Target: plasmid stabilization protein from Hyphomicrobiales

Target sequence: MPARVLFSGAARNDLNDIFDWIAAHAGPDRAIAYVRRIERQCLDLQSFPERGTRRDDVRPGLRTIGFERRVTIAFTVRDGAVVVLRILYAGRSLDQAFL

Starting minibinder: MLEKYVDEIDRIIDRFGEINETYREVSLFKYLIRAAIRSGDYERLLRRLREQYAPAAEALRRAGEDEAADAVSELYRGVSRELEELERR

The predicted pose of the binder on its target:
Amino acid sequence: MPARVLFSGAARNDLNDIFDWIAAHAGPDRAIAYVRRIERQCLDLQSFPERGTRRDDVRPGLRTIGFERRVTIAFTVRDGAVVVLRILYAGRSLDQAFL
Amino acid sequence: MLEKYVDEIDRIIDRFGEINETYREVSLFKYLIRAAIRSGDYERLLRRLREQYAPAAEALRRAGEDEAADAVSELYRGVSRELEELERR
């Protein structure tokens, strides 16, 4: 049974920032396509919520997956749902994001 | 004028906690509007909205999100009206 996938407010803001940056530097069509692929990757977590790398060293229960070598999706599993906590672009620090 | 429809879509998106296909339908409209504001190409926006607003509204109604479905439909109608007014000038 697929899990629900929830966005934190911070993850929504992260995604909006990614859109704005790509739109300004590569054009809005590329930005739309890219953020739509990120959204798809997040939604796909519903099928295999235990995937990814455990990062309990950063925060208990934290997991990460990479997307296209430029994006780190940080999430946890809580009450049968996947909660996407942050979406970090271009090597932004995972440790800094969870201070 | 279009800013009010953008504001309404953003307000509705802020109430969504769950990412699913209905969220993705609404978020697409947000990105389309943001792109059009940056480019000024409202003709392209209208073409894309025409293709996508009805399936999005239907999916939102099936999910019980009637307010969001109404907002998407009104966005399309509002953009269409503004574009028709501009073409008359």

Nothing here was measured in a lab: all structures and effects on binding are computed predictions.

## Design 1

Binder Glu18, in a loop, touches target Leu6 and forms a salt bridge with target Arg4; Tyr23, in helix 2, rests on target Phe7. What does E18Y/Y23H do?

Prediction: Predicted affinity is about the same, so the starting design remains the baseline. Tyr18 touches only Arg4 and His23 has no steady partner. A new salt bridge from binder Glu25 to target Arg36 may offset the losses.

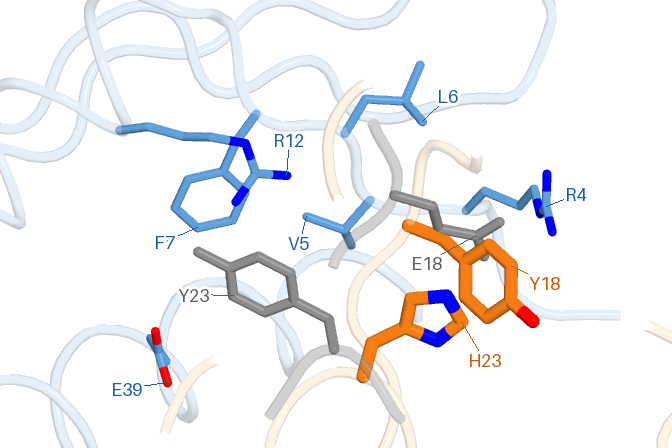
E18Y/Y23H near target Arg4, Leu6 and Phe7, with old side chains gray, new ones orange and target residues blue. These views use one predicted model apiece and draw its polar contacts as dashes; the text goes by what most predictions agree on, which may be fewer bonds.

## Design 2

In binder helix 2, Arg34 contacts target Phe19 and Asp20, while Ala35 meets target Pro28. How does R34H/A35I fare?

Prediction: Predicted affinity is much lower, and both mutations are dropped. His34 loses the Asp20 salt bridge and only grazes Phe19. Ile35 reaches target Phe19, Pro28 and Ile32, but its bulk may crowd the helix.

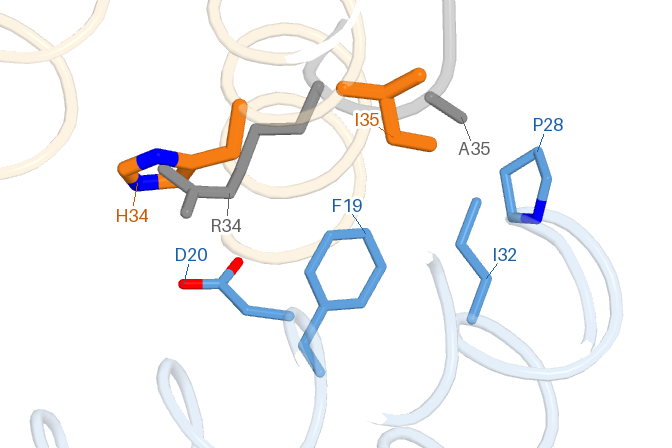
R34H/A35I with target Phe19, Asp20, Pro28 and Ile32.

## Design 3

E18Q/P55K neutralizes the binder's partner for target Arg4 and replaces a helix 3 proline that has no steady target contact. What follows?

Prediction: The pair gives higher predicted affinity and becomes the baseline. Gln18 lies against Arg4 without a salt bridge, and Lys55 has no steady partner. Contacts do not explain the gain, though removing proline may stabilize the helix.

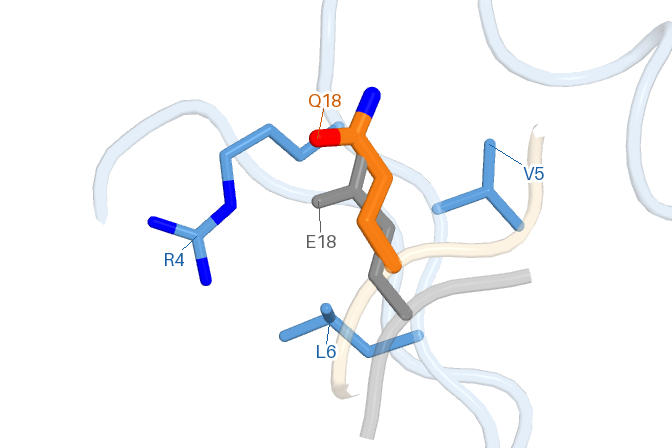
E18Q beside target Arg4, Val5 and Leu6.

## Design 4

Binder Ile13, in helix 1, grazes target Arg12. Loop residue Ile19 bonds backbone to backbone with target Val5 and packs against Val5, Phe7 and Leu43. What about I13L/I19L?

Prediction: Predicted affinity is higher, and both mutations join the baseline. Leu19 keeps those contacts and adds target Cys42, while binder Leu13, Asp10 and Asp14 gather around Arg12, Asp10 forming a salt bridge. Leucine's shape may fit better at either site.

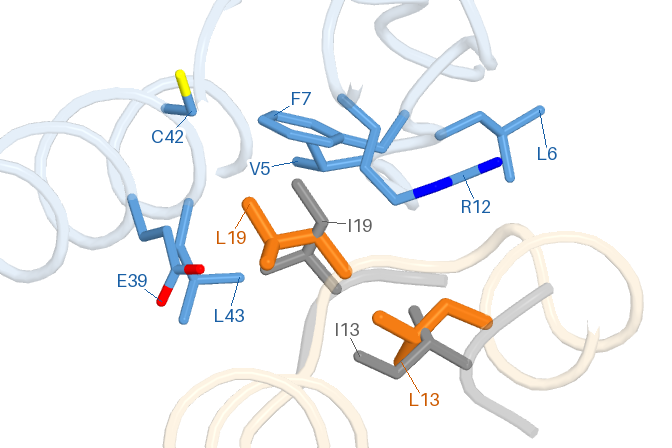
I13L/I19L with target Val5, Phe7, Arg12, Cys42 and Leu43.

## Design 5

Binder Arg24, in helix 2, hydrogen-bonds with target Arg36, packs on Glu39 and Arg40, and pairs with Glu39's charge. Gln18 touches target Arg4. What comes of Q18E/R24A?

Prediction: Lower predicted affinity leaves the baseline in place. Glu18 regains its salt bridge, but Ala24 only brushes Arg36 and Glu39. Alanine is probably too small to cover this stretch of target helix.

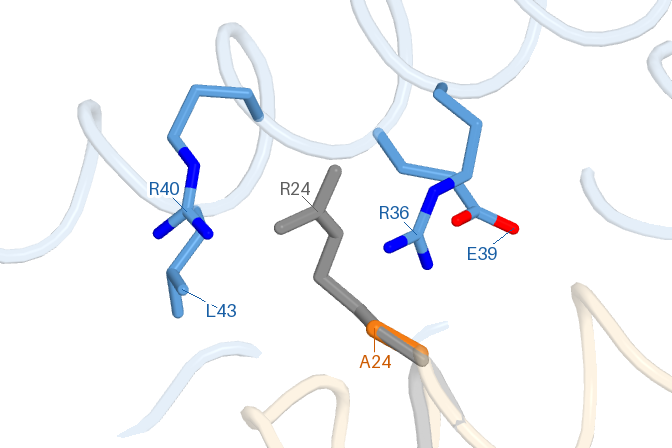
R24A facing target Arg36, Glu39 and Arg40.

## Design 6

Binder Asp10, in helix 1, engages target Arg12 and Asn16; Arg48, in helix 3, forms a salt bridge with target Asp29. How does D10E/R48A compare?

Prediction: It has lower predicted affinity and is set aside. Glu10 keeps the polar bonds but stops packing on Arg12, and Ala48 loses Asp29. Either loss could be responsible.

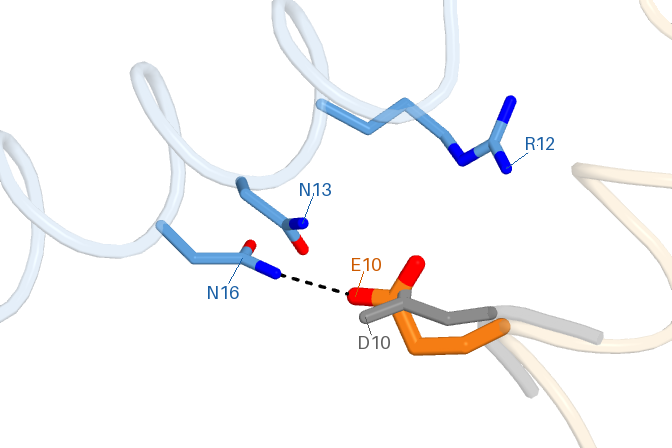
D10E near target Arg12 and Asn16.

## Design 7

Binder Leu13 lies against target Arg12, and Tyr31, in helix 2, against target Phe19 and Val35. What happens with L13Q/Y31K?

Prediction: Predicted affinity is far lower, with no reliable bound arrangement, so the baseline stands. Charged lysine probably suits this hydrophobic patch poorly, although Gln13 may contribute.

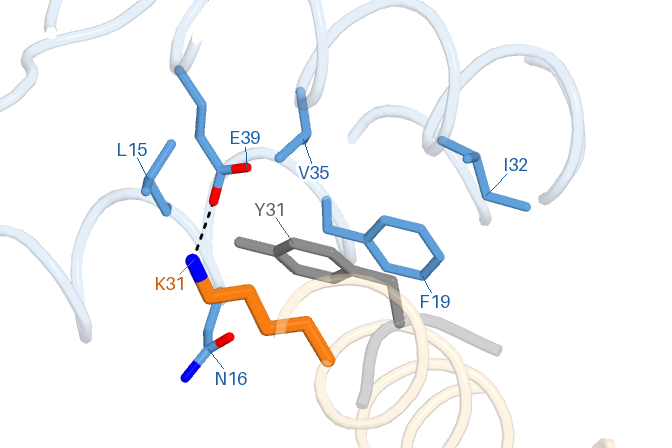
Y31K with target Leu15, Phe19 and Val35.

## Design 8

Y31F/L45Y removes the hydroxyl from the binder ring on target Phe19 and Val35, and replaces a helix 3 leucine with no steady target contact. What is the effect?

Prediction: The result is higher predicted affinity and a new baseline. Phe31 adds target Leu15, while Tyr45 packs on target Pro28 and hydrogen-bonds to Asp29. A fully nonpolar ring and a wider interface could each help.

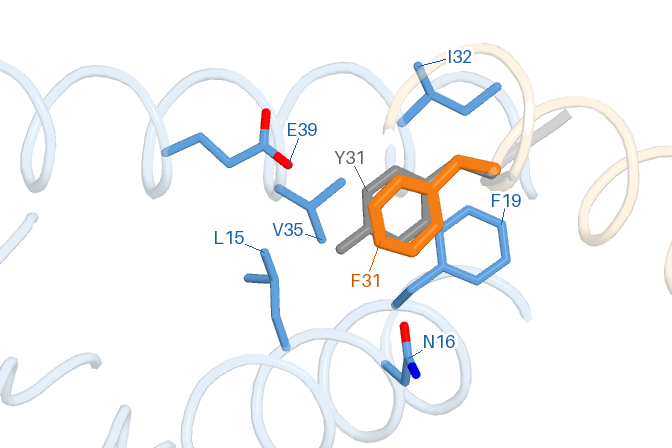
Y31F among target Leu15, Phe19 and Val35.

## Design 9

In binder helix 2, Glu21 skims target Leu43, and Phe31 sits against target Leu15, Phe19 and Val35. What does E21M/F31W do?

Prediction: No dependable complex emerges, and predicted affinity is much lower. Tryptophan may be too large for the patch, but Met21 cannot be excluded. Neither is kept.

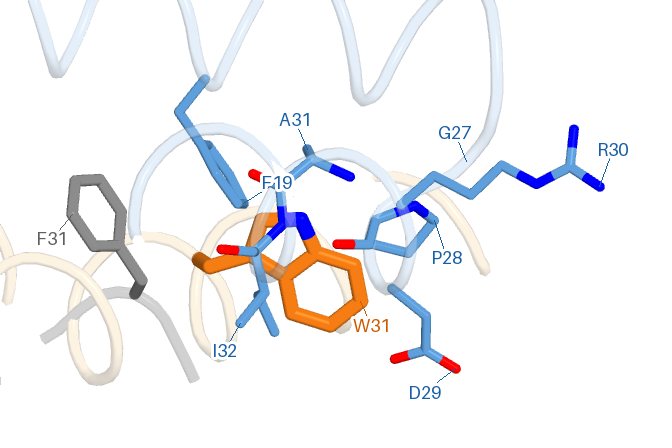
F31W, overlaid on the earlier design's pose, with target Phe19, Pro28 and Ile32.

## Design 10

The binder's terminal Met1 has no steady target contact, whereas Arg24 engages target Arg36, Glu39 and Arg40. How does M1S/R24I fare?

Prediction: Predicted affinity barely moves, and the baseline stays. Ser1 remains free, and Ile24 packs on Glu39 and Arg40 without polar bonds. Compared with Ala24, this suggests that bulk matters more than charge.

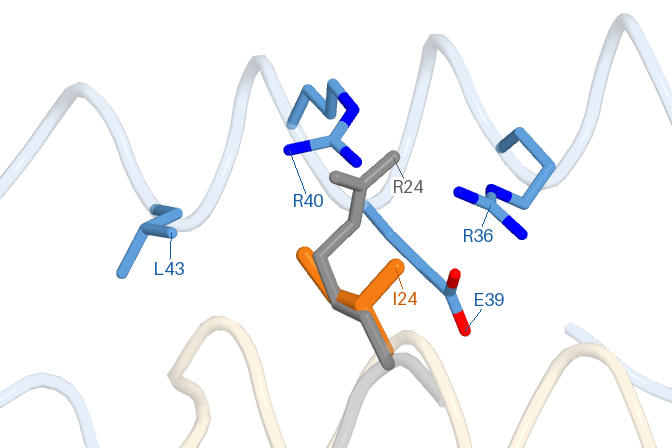
R24I facing target Arg36, Glu39 and Arg40.

## Design 11

Binder Gln18 now touches target Arg4 and Leu6, and Tyr23 touches target Phe7. What about Q18E/Y23M?

Prediction: With predicted affinity essentially unchanged, neither is adopted. Glu18 gains a salt bridge to Arg4, Met23 loses Phe7, and binder Asp10 loses its bridge to target Arg12. As in design 1, the ring of Tyr23 appears dispensable.

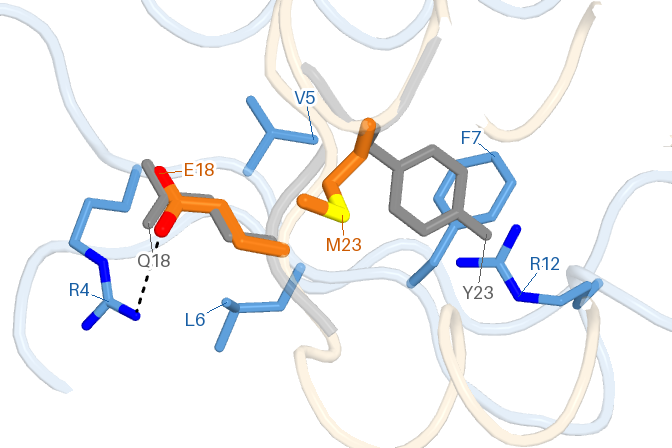
Q18E/Y23M near target Arg4, Leu6 and Phe7.

## Design 12

In the binder loop, Gln18 rests on target Arg4 and Leu6, and Asn20 grazes target Leu43. What follows from Q18E/N20T?

Prediction: The baseline stays, as predicted affinity is similar. Glu18 keeps both contacts, this time without a salt bridge, and Thr20 has no steady partner. Glutamate's repeated tolerance points to Ala24 as the likely cost in design 5.

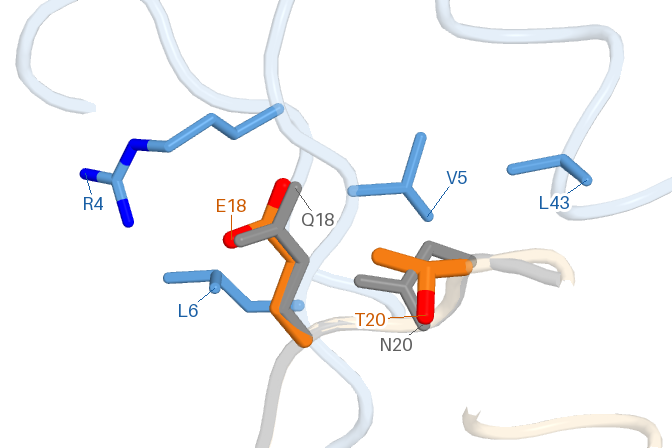
Q18E/N20T with target Arg4, Leu6 and Leu43.

## Design 13

E21M/F31V replaces the binder glutamate skimming target Leu43 and shrinks the side chain on target Leu15, Phe19 and Val35. How does it compare?

Prediction: Predicted affinity is far lower, and the pair is dropped. Val31 touches target Phe19 and Ile32 but loses Leu15 and Val35; Met21 has no steady contact. Binder Asp10 also loses target Arg12 and Asn16. Valine may underfill the patch and let the binder shift.

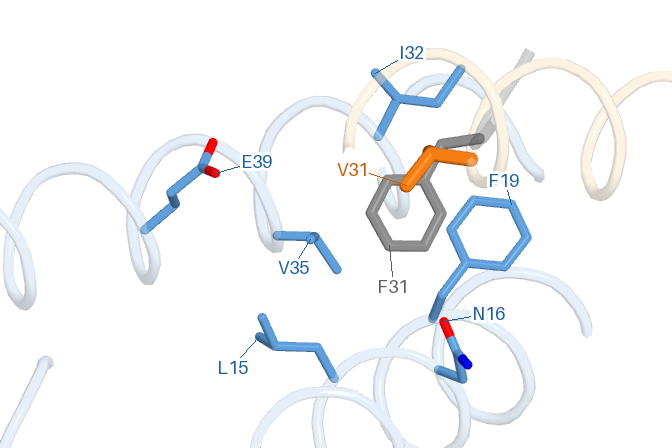
F31V with target Leu15, Phe19, Ile32 and Val35.

## Design 14

Binder Arg24 spans target Arg36, Glu39 and Arg40, while Arg44, in helix 3, pairs with target Asp29. What does R24M/R44H do?

Prediction: There is little change in predicted affinity, and none in the baseline. Met24 packs on all three partners and keeps a backbone hydrogen bond, again suggesting that bulk suffices. His44 only brushes Asp29, so that salt bridge seems optional.

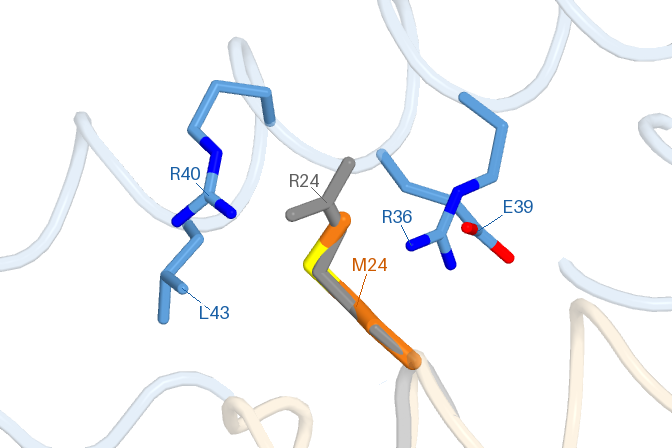
R24M against target Arg36, Glu39 and Arg40.

## Design 15

Binder Phe31 covers target Leu15, Phe19 and Val35, and Arg48 pairs with target Asp29. What comes of F31R/R48H?

Prediction: Predicted affinity is lower, so both are discarded. Arg31 loses Val35 but bonds with target Asn16 and Glu39. His48 hydrogen-bonds to Asp29 and touches target Pro28 and Ile32, while binder Asp10 loses its contacts. The new polar bonds may not repay the loss of the ring.

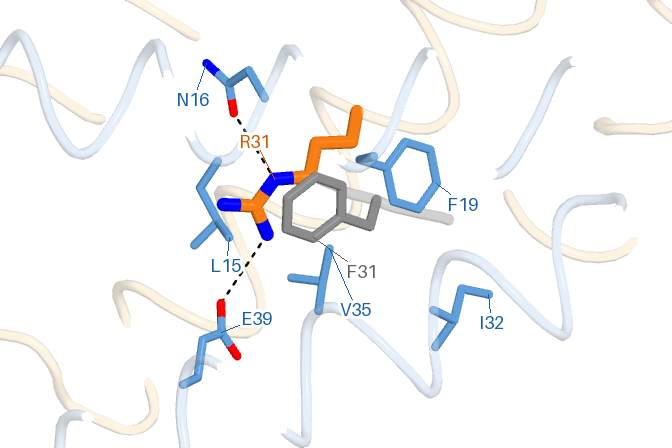
F31R with target Leu15, Asn16, Phe19 and Glu39.

## Design 16

In binder helix 2, Glu21 grazes target Leu43 and Arg38 forms a salt bridge with target Asp20. What about E21Q/R38K?

Prediction: Predicted affinity holds level, and the baseline is retained. Gln21 has no steady partner, and Lys38 trades the bridge for packing on target Asp20 and Ala23, perhaps an even exchange.

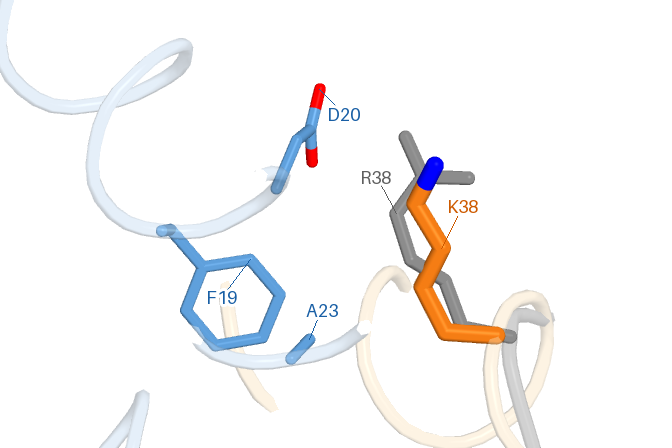
R38K beside target Asp20 and Ala23.

## Design 17

Binder Asp14, in helix 1, pairs with target Arg12; Arg34 packs on target Phe19 and pairs with Asp20. How does D14E/R34E fare?

Prediction: Predicted affinity is about equal, so neither is kept. Glu14 holds Arg12 as binder Asp10 lets go. Glu34 still packs on Phe19, though its charge now matches nearby Asp20. A lost salt bridge alone therefore seems unlikely to explain design 2.

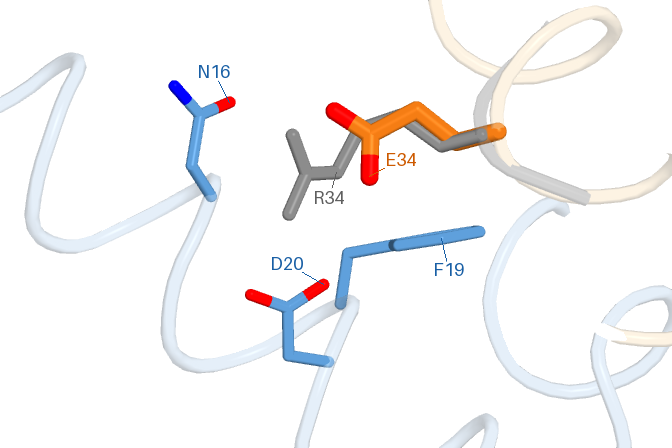
R34E near target Phe19 and Asp20.

## Design 18

Binder Leu19 nestles among target Val5, Phe7, Cys42 and Leu43, and Phe31 among target Leu15, Phe19 and Val35. What happens with L19W/F31Y?

Prediction: The pair yields lower predicted affinity and is not kept. Trp19 swaps Cys42 for target Glu39, and binder Gly17 loses its backbone bond to Phe7, suggesting that the large ring displaces the loop. Tyr31 hydrogen-bonds to Glu39 but loses Leu15.

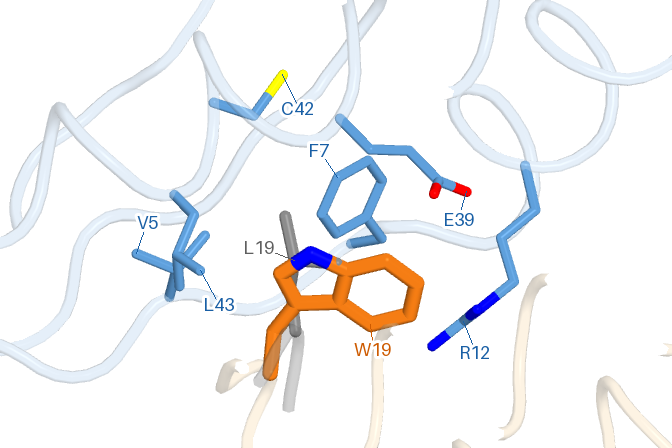
L19W with target Val5, Phe7, Glu39, Cys42 and Leu43.

## Design 19

Binder Phe31 packs on target Leu15, Phe19 and Val35, while Ala35 lightly touches target Phe19, Pro28 and Ile32. What does F31Y/A35I do?

Prediction: Predicted affinity is lower, and the baseline stands. Tyr31 again misses Leu15. Ile35 packs on all three neighbours, but binder Tyr45 loses its hydrogen bond to target Asp29. Crowding could contribute, as in design 2.

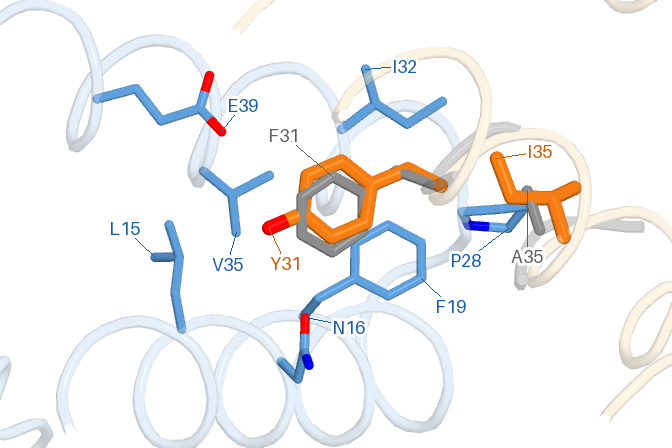
F31Y/A35I with target Leu15, Phe19, Pro28, Ile32 and Val35.

## What the predictions favor

Design 8 is the best overall, carrying I13L/E18Q/I19L/Y31F/L45Y/P55K. Its modelled interface is confident, and its predicted affinity is much higher than the starting design's.

Final sequence: MLEKYVDEIDRILDRFGQLNETYREVSLFKFLIRAAIRSGDYERYLRRLREQYAKAAEALRRAGEDEAADAVSELYRGVSRELEELERR

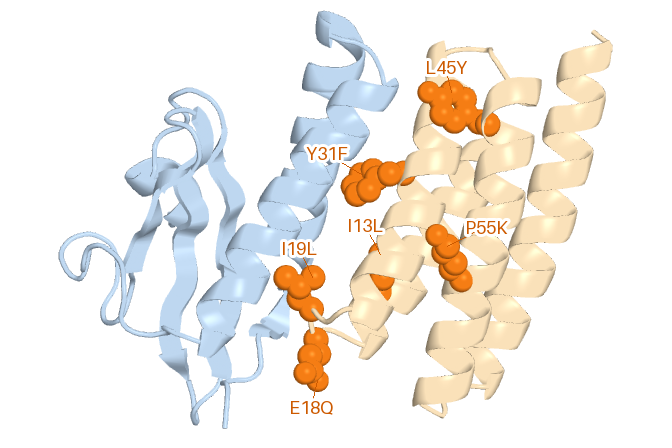
The final complex, with the target pale blue, the binder pale orange and side chains that differ from the start as orange spheres.

Because mutations came in pairs, preferences at single positions are inferences. The predictions favor two hydrophobic anchors on the binder: Phe31 against target Leu15, Phe19 and Val35, and Leu19 against target Val5, Phe7, Cys42 and Leu43. Backbone bonds from binder Gly17 and Leu19 hold the loop along the target strand.

Binder position 24 needs enough bulk to cover target Glu39 and Arg40; arginine, isoleucine and methionine all serve. Binder Leu13 and the acids at 10 and 14 surround target Arg12, while binder Tyr45 and Arg48 meet target Asp29. The salt bridges from binder positions 18, 34, 38 and 44 appear individually expendable.

The predictions argue against charged, small or oversized residues at binder position 31, and more mildly against tyrosine there. They also disfavor tryptophan at 19, alanine at 24 and isoleucine at 35, and suggest caution in replacing Arg48.